Substitutions in a nanobody designed against ribosomal protein L29

The target was the 50S ribosomal protein L29 from Bacillus weihaiensis.

Target sequence: MSYSSIEIKDMNLVSLVELKRRIQVDLAKVDLRLEETPRDSILVSRRSQLAKLYAEVSREQHRRKLVRENVN

Starting nanobody, numbered sequentially along the chain: QVQLVESGGGLVQAGGSLRLSCAASGSIDGDNVMGWYRQAPGKERELVAAISSRGLTEYADSVKGRFTISRDNAKNTVYLQMNSLKPEDTAVYYCNFHSISIRNGRLRISSYWGKGTPVTVSS

A model of the two together, with the target as the first chain:
């Protein structure tokens, strides 16, 4: 199995966009399931991890916007 | 596992054109990004162009307007049309494939590289 530990800061721009979209899709699915079973601790934990990942991607995108603005 | 087979490199005069191909086989389900990187002697590998399975593209500034990336999802093949080639485009060009998945809220990336195809642009 060739799973590399990828740092979000090393991902190309297209990959960051696709990752963010994937996180949003997965969050929507988890939120639908939580409407049916709000105390499911596995779903709650999964939602928390997805939210953390979303924040990481968003921070990297913001960092790149600041860098681009300073170079231009 | 994913296997990548590159083709289309070679020697070409400045101002000329080449078309690179990279066919991916193996476990190719789901969201993925394919792309081309290049490495000239003594330099770091740099992104040239990338394309997602949904068709979103990215280009290095140095190749915008001259290079076009495309893919055929049915064949899992990515193409790089390189026009108006310059001597500074000389490098080994590497195909990259990576899948993007999330399992149990955790990011999983599987990344694979081709062996590279040399491109030489003579003045």
């Amino acid at each position: 199995m060739s799973y590399s530990s990828i740092e979000i800061k090393d991902m190309n721009l297209v990959s960051l966009v696709e990752l963010k979209r994937r996180i949003q899709v997965d969050l929507a699915k988890v939120d639908l399931r939580l409407e049916e079973t709000p105390r499911d601790s596995i779903l709650v934990s999964r939602r928390s991890q997805l939210a953390k990942l979303y924040a990481e991607v968003s921070r990297e995108q913001h960092r790149r916007k600041l860098v681009r603005e300073n170079v231009n | 596992q994913v296997q990548l087979v590159e083709s289309g490199g070679g020697l070409v005069q400045a101002g000329g054109s080449l078309r690179l191909s990279c066919a991916a086989s193996g476990s190719i389900d789901g969201d993925n990004v394919m792309g081309w990187y290049r490495q000239a002697p003594g330099k770091e590998r740099e992104l040239v162009a990338a394309i997602s399975s949904r068709g979103l593209t990215e280009y290095a500034d140095s190749v915008k307007g001259r290079f076009t990336i495309s893919r055929d999802n049915a064949k899992n093949t990515v193409y790089l049309q390189m026009n108006s080639l310059k001597p500074e485009d000389t490098a080994v060009y590497y195909c990259n494939f990576h899948s993007i998945s999330i399992r149990n809220g955790r990011l999983r990336i599987s990344s694979y590289w081709g062996k590279g195809t040399p491109v030489t642009v003579s003045s």

All structures and outcomes came from computational prediction rather than measurement, and real binding may differ.

Design 1 introduced Leu56Trp+Glu58Ile into CDR2 of the starting nanobody, the initial parent. Leu56 had rested against target Val14 and Val17, while Glu58 contacted target Leu13 and Val14 and hydrogen-bonded to their backbone. Modeling suggested that the pair greatly loosened binding. No reliable binding arrangement emerged. The bulky tryptophan may have crowded the site, and isoleucine cannot form side-chain hydrogen bonds, but the two effects were not separated.

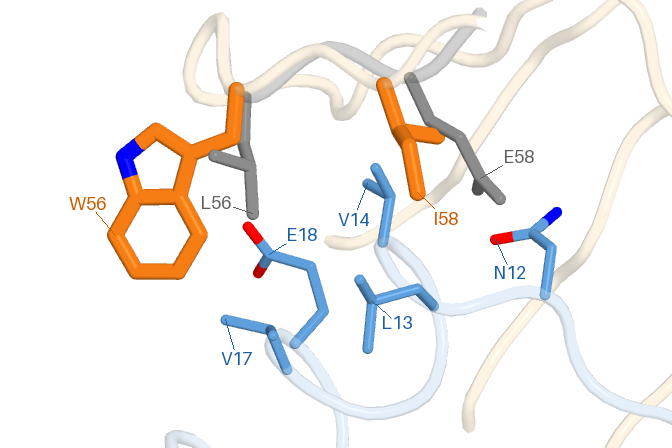
Leu56Trp+Glu58Ile near target Leu13, Val14 and Val17, with old side chains in gray, new ones in orange and target residues in blue. Each close-up shows one of several predicted models, with close polar atoms joined by dashes; the text counts only contacts that most of the models share.

Design 2 carried Ser110Ala in CDR3, where the serine had only grazed target Ser2 and Tyr3. With this substitution, the predicted complex was about as tight as the parent's. Ala110 lay against target Tyr3, and binder Tyr112 reached target Met1. The serine hydroxyl appeared dispensable, and the parent was retained.

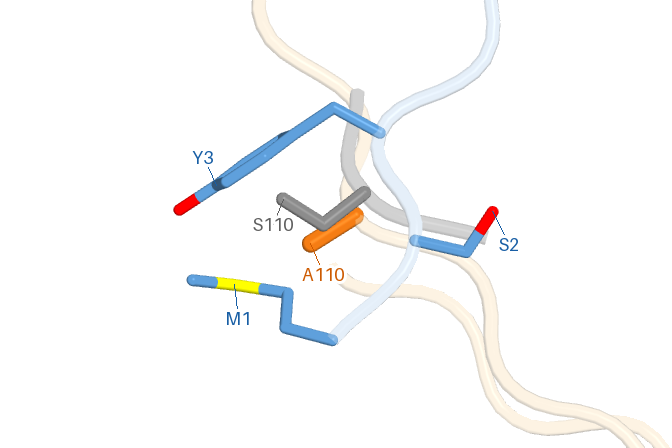
Ser110Ala beside target Met1, Ser2 and Tyr3.

Design 3 combined Leu107Val+Ser110Met in CDR3. Leu107 had contacted target Leu19 and Leu53, and Ser110 sat at the edge of the target's N-terminus. Given these substitutions, the binder was expected to bind about as before. Val107 kept both leucine contacts, and Met110 lay along target Tyr3, Ser4 and Ser5. Binder Ile109 and Ser111 gained backbone hydrogen bonds to target Ile6 and Ser4, respectively, while binder Ile102 lost target Leu50. The added contacts brought no net benefit, and neither substitution was kept.

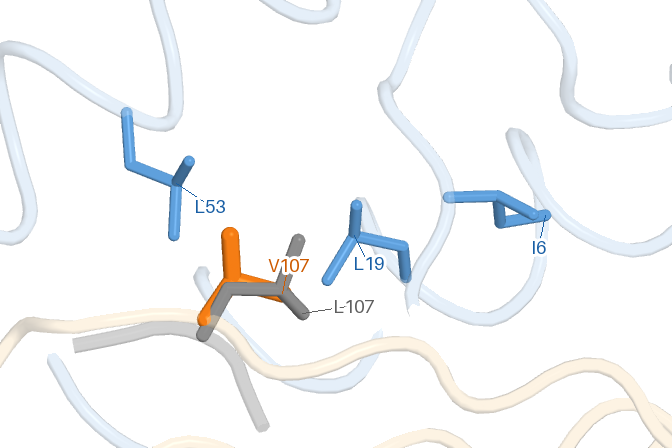
Leu107Val with target Ile6, Leu19 and Leu53.

Design 4 contained Ser52Gln+Ile102Arg. Ser52 in CDR2 had hydrogen-bonded to target Glu18, and Ile102 in CDR3 had nestled among target Leu19, Arg22, Ile23, Leu50 and Leu53. The model suggested much looser binding than for the parent, and the complex could not be placed with confidence. Glutamine may have been too long for the close approach to Glu18, and arginine put a charge on a largely nonpolar patch. This design alone could not distinguish the two explanations.

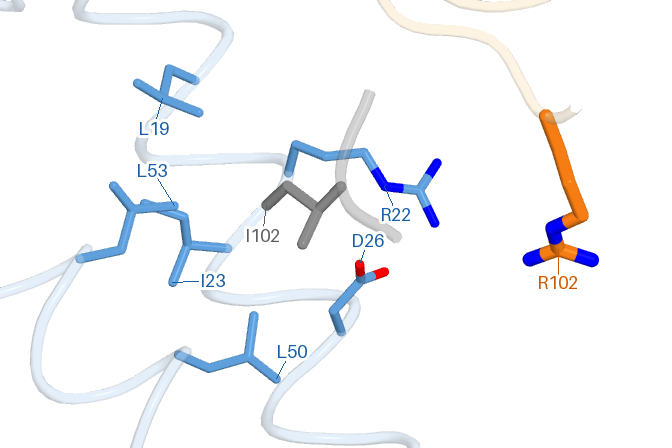
Ile102Arg, with the variant laid onto the parent's pose, near target Leu19, Arg22, Ile23, Asp26, Leu50 and Leu53.

Design 5 introduced Val33Ser+Ile109Tyr. Val33 in CDR1 had touched target Val14 and Ser15, and Ile109 in CDR3 had touched target Ile6. The resulting complex was predicted to be of similar strength. Ser33 hydrogen-bonded to target Ser15, binder His98 lost its own bond to that residue, and Tyr109 moved onto target Met11 and Ser15. Contacts seemed to have been exchanged rather than added, and the parent stood.

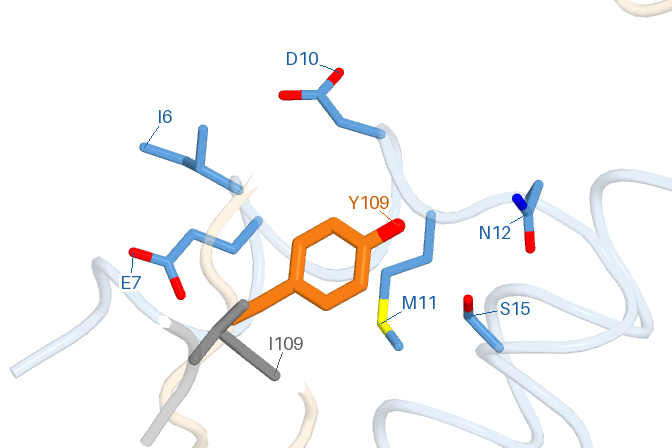
Ile109Tyr near target Ile6, Met11 and Ser15.

Design 6 made the single substitution Leu107Pro, at the CDR3 residue that met target Leu19 and Leu53. With proline there, the binder was expected to bind less well. It adopted a different pose, with Pro107 against target Ala51. Proline's short reach and constrained backbone probably kept the loop from fitting the leucine patch.

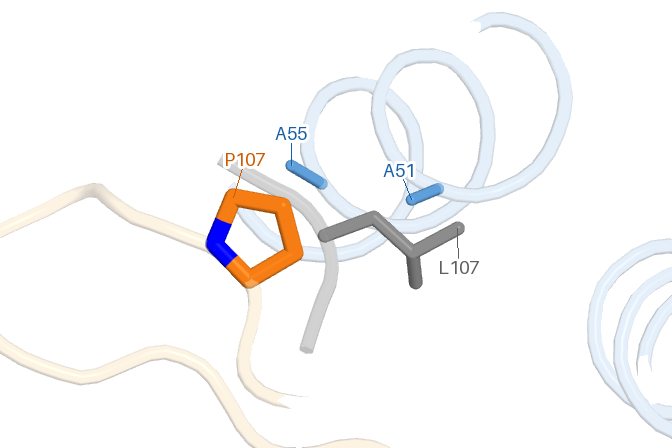
Leu107Pro near target Ala51 and Ala55, with the parent laid onto the new pose.

Design 7 replaced the same leucine, again at its contact with target Leu19 and Leu53, through Leu107Thr. The modeled complex indicated looser binding. The pose again differed, and Thr107 touched target Ala51 and hydrogen-bonded to its backbone. The similarly sized valine had preserved the leucine contacts in design 3, albeit alongside another substitution, so polarity was a likelier problem than size.

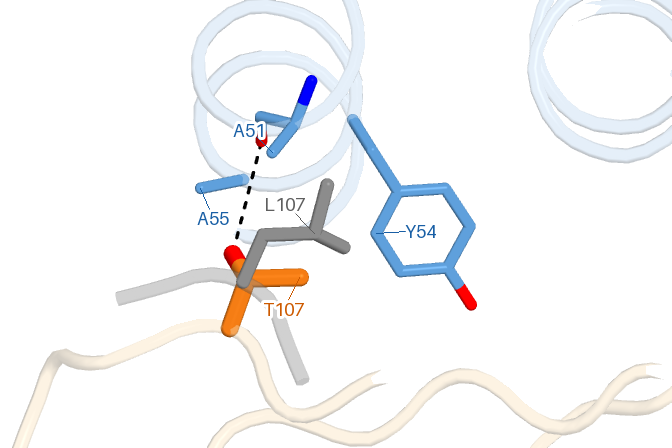
Leu107Thr near target Ala51, Tyr54 and Ala55, with the parent laid onto the new pose.

Design 8 paired Ser52Gly+Arg106Tyr. Ser52 had bonded to target Glu18, whereas Arg106 in CDR3 only brushed target Gln49. When both were introduced, the predicted complex was much weaker. The binder shifted, leaving Gly52 in marginal contact with target Leu32 and Tyr106 without a consistent partner. Binder Arg54 lost its salt bridge to target Glu18. Removing the serine hydroxyl plausibly undermined the hold on that glutamate, although the tyrosine may also have contributed.

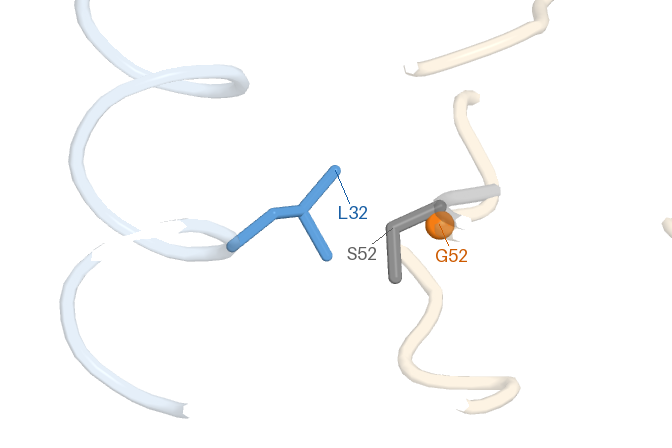
Ser52Gly near target Leu32, with the parent laid onto the new pose.

Design 9 carried Thr57Asn+His98Asn. Thr57 in CDR2 had lightly touched target Val14, and His98 in CDR3 had hydrogen-bonded to target Ser15. Given this pair, the binder was predicted to bind better. Both asparagines kept those roles. Binder Ala50 gained contact with target Val14, and binder Val33 and Ile100 with target Glu18, while Ile100 lost target Ser15 and binder Ile102 lost target Leu19 and Leu50. The smaller Asn98 may have let the binder settle closer to this helix, but neither substitution was tested alone. This design became the parent.

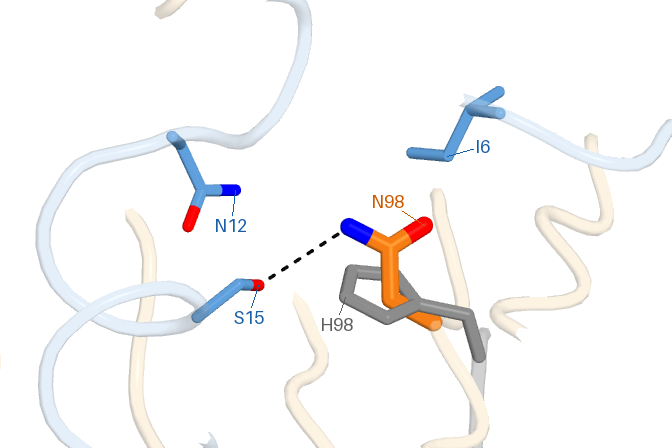
His98Asn with target Ile6, Asn12 and Ser15.

Design 10 added Ala50Leu+Ser111Thr. In the new parent, Ala50 in CDR2 contacted target Val14, while Ser111 in CDR3 touched target Ile6 and formed a backbone hydrogen bond with target Ser4. Modeling suggested that these substitutions loosened binding sharply. Thr111 kept the backbone bond but not the Ile6 contact, and Leu50 met target Asn12 instead of Val14. Hydrogen bonds from binder Tyr37 to target Asn12 and from binder Glu58 to the target Leu13 backbone disappeared. Either larger side chain could have crowded a close fit.

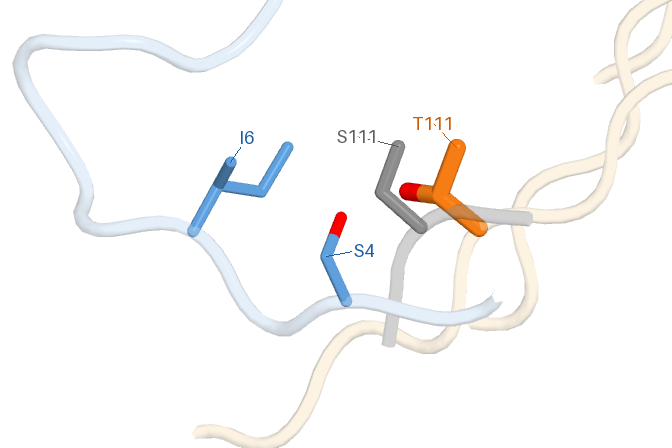
Ser111Thr beside target Ser4 and Ile6.

Design 11 combined Arg54Ala+Ser111Arg. Arg54 in CDR2 had lain against target Glu18 and the like-charged Arg21, and Ser111 against the target's N-terminal strand. With these substitutions, the computed complex was far weaker and the pose shifted. Ala54 touched only target Arg21, while Arg111 left the strand for target Leu32 and salt bridges with target Asp31 and Glu35. The binder's own Asp31 lost its salt bridge to target Arg22. The new charge pairs apparently could not replace the original anchors.

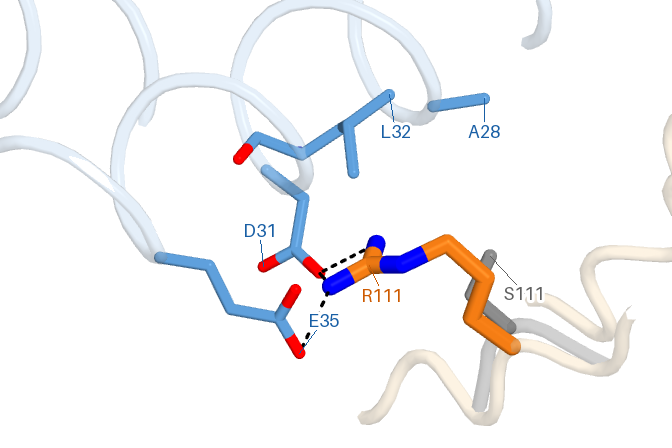
Ser111Arg near target Asp31, Leu32 and Glu35, with the parent laid onto the new pose.

Design 12 tested Ile102Arg alone, in a parent where the isoleucine contacted target Arg22 and Ile23. With arginine there, the binder was expected to bind much as before. Arg102 sat near the like-charged target Arg46. Binder Leu47 gained target Asn12, and binder Ile100 and Leu107 gained target Arg22, but Leu107 lost target Ile8 and Leu19, and binder Asn104 lost its hydrogen bond to Arg46. The substitution was not kept. Its tolerance here pointed toward Ser52Gln as the problem in design 4, although the parents differed.

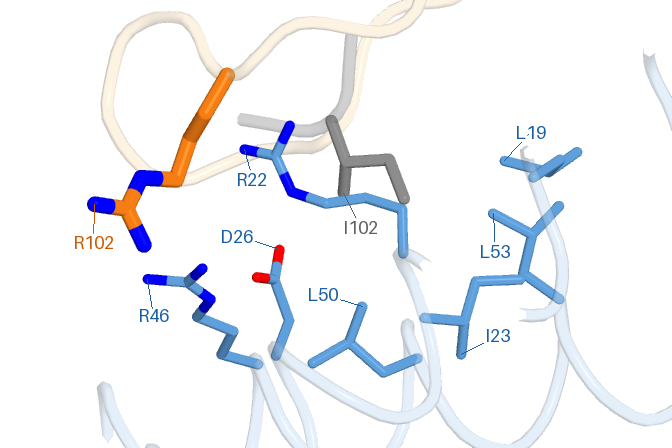
Ile102Arg near target Arg22, Ile23, Asp26 and Arg46.

Design 13 introduced Ser111His at the residue that bonded to the backbone of target Ser4 and touched target Ile6. The model suggested looser binding than for the parent. The pose shifted, the backbone bond was lost, and His111 only skimmed target Glu7 and Met11. This single substitution, consistent with the threonine and arginine designs, implied that position 111 needed a small side chain to lie snugly against the strand.

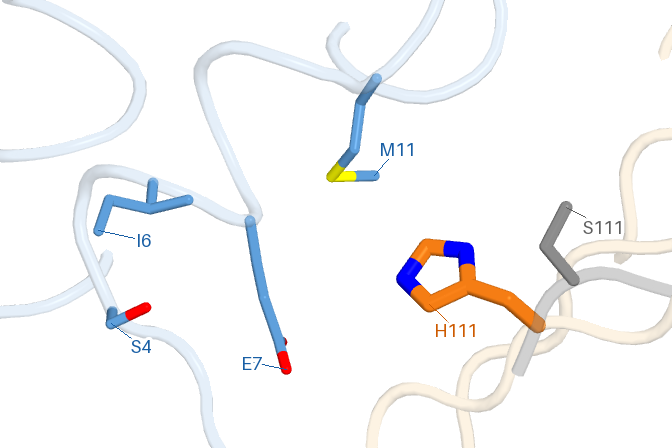
Ser111His with target Ser4, Ile6, Glu7 and Met11.

Design 14 carried Ile109Val. The isoleucine had contacted target Ile6 and Met11 and formed a backbone hydrogen bond with Ile6. When valine was introduced, the predicted complex was tighter. Val109 preserved all these interactions. Binder Gln1 reached target Tyr3, binder Ile102 regained target Leu19, and binder Ile100 moved from target Glu18 to Ser15. Valine suits a strand as isoleucine does, and its smaller size may have eased the neighboring packing. This design became the parent.

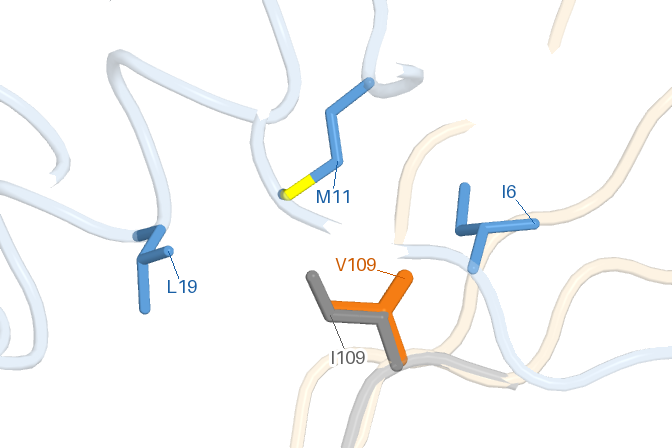
Ile109Val with target Ile6, Met11 and Leu19.

Design 15 applied Ile102Arg to the Val109 parent, in which Ile102 touched target Leu19, Arg22 and Ile23. Given the substitution in this background, the binder was predicted to bind better. Arg102 remained near target Arg46 but now formed a salt bridge with target Asp26. Binder Ile100 returned to target Glu18 and gained a backbone hydrogen bond to target Arg22, while binder Asn104 lost its bond to Arg46. The salt bridge, absent in design 12, may explain the different outcome, suggesting that arginine helped only when the loop let it reach Asp26. This design became the parent.

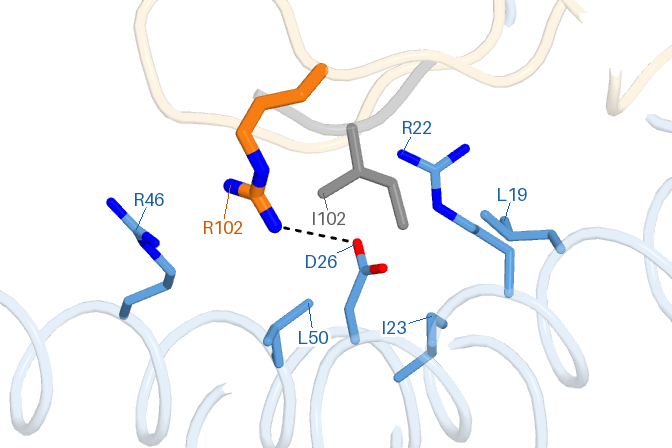
Ile102Arg in the Val109 background, near target Arg22, Asp26 and Arg46.

Design 16 introduced Leu107Lys, where the leucine now contacted target Leu19, Arg22, Ile23, Leu50 and Leu53. The modeled complex indicated looser binding. Lys107 retained only Leu53 from that group and formed a salt bridge with target Glu56. Binder Ile100 lost its bond to target Arg22, and binder Val109 lost target Leu19. An exposed charge pair was probably poor compensation for uncovering the hydrophobic patch.

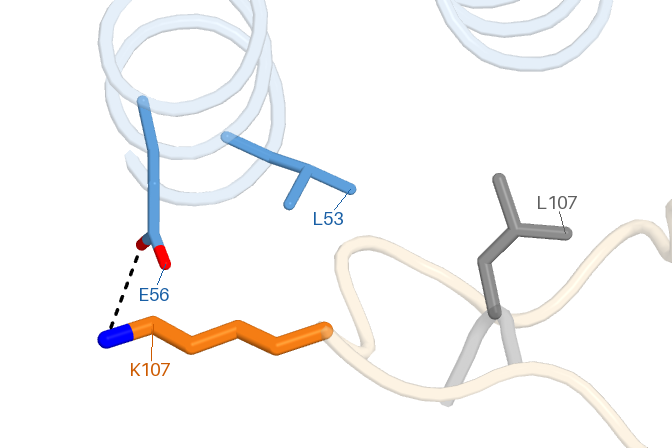
Leu107Lys near target Leu53 and Glu56, with the parent laid onto the new pose.

Design 17 combined Asn98Arg+Ser110Asp in CDR3. Asn98 had hydrogen-bonded to target Ser15, and Ser110 had lightly touched target Tyr3, Ser4 and Ser5. With both in place, the predicted complex was much weaker and took a different pose. Arg98 lay against target Val25 and Lys29, and Asp110 made no stable contact. The long arginine may not have fitted beside Ser15, but the aspartate could not be ruled out, since only uncharged residues had otherwise been tried at position 110.

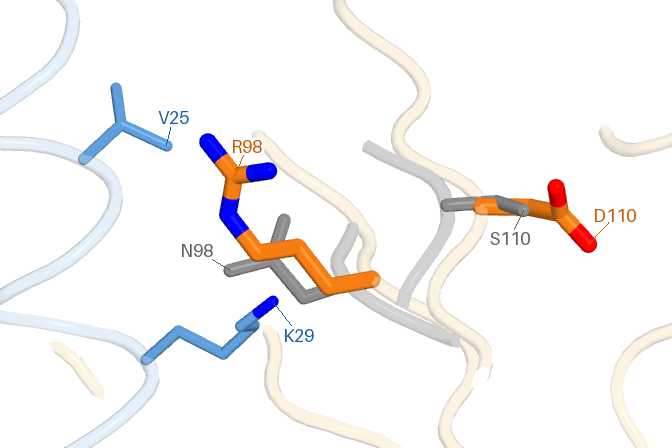
Asn98Arg+Ser110Asp with target Val25 and Lys29, with the parent laid onto the new pose.

Design 15 was the best overall, carrying Thr57Asn+His98Asn+Ile102Arg+Ile109Val. It was predicted to bind far better than the starting nanobody, with a confidently modeled interface.

Final sequence: QVQLVESGGGLVQAGGSLRLSCAASGSIDGDNVMGWYRQAPGKERELVAAISSRGLNEYADSVKGRFTISRDNAKNTVYLQMNSLKPEDTAVYYCNFNSISRRNGRLRVSSYWGKGTPVTVSS

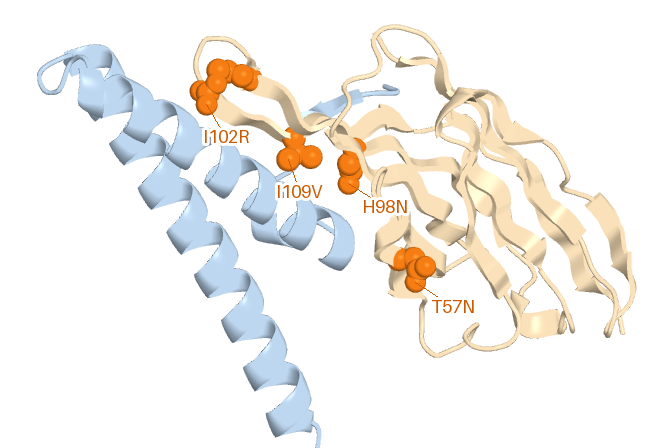
The final complex, with the target in pale blue, the binder in pale orange and side chains that differ from the start as orange spheres.

Taken together, the predictions favored a binder that held the target helix from Leu13 to Asp26 while pairing its CDR3 backbone with the target's N-terminal strand. Along the helix, the favored binder placed Ala50 and Leu56 against target Val14, Glu58 at the backbone of target Leu13 and Val14, and a compact hydrogen-bonding residue, Asn98, at target Ser15. Binder Ser52 and Arg54 engaged target Glu18, and binder Asp31 paired with target Arg22. Support for these positions came from retained contacts and paired substitutions, so their individual contributions remained uncertain.

Single substitutions gave firmer guidance in CDR3. The predictions favored a nonpolar aliphatic residue at binder position 107 to cover target Leu19 and Leu53, valine at 109 and a small serine at 111 against target Ile6, and arginine at 102 where it could reach target Asp26. Position 110 accepted serine, alanine or methionine. They disfavored proline, polar or charged residues at 107, larger residues at 111 and, less certainly, added bulk at 50, 52, 56 and 98. New salt bridges were not favored when they came at the cost of the hydrophobic patch or the strand pairing.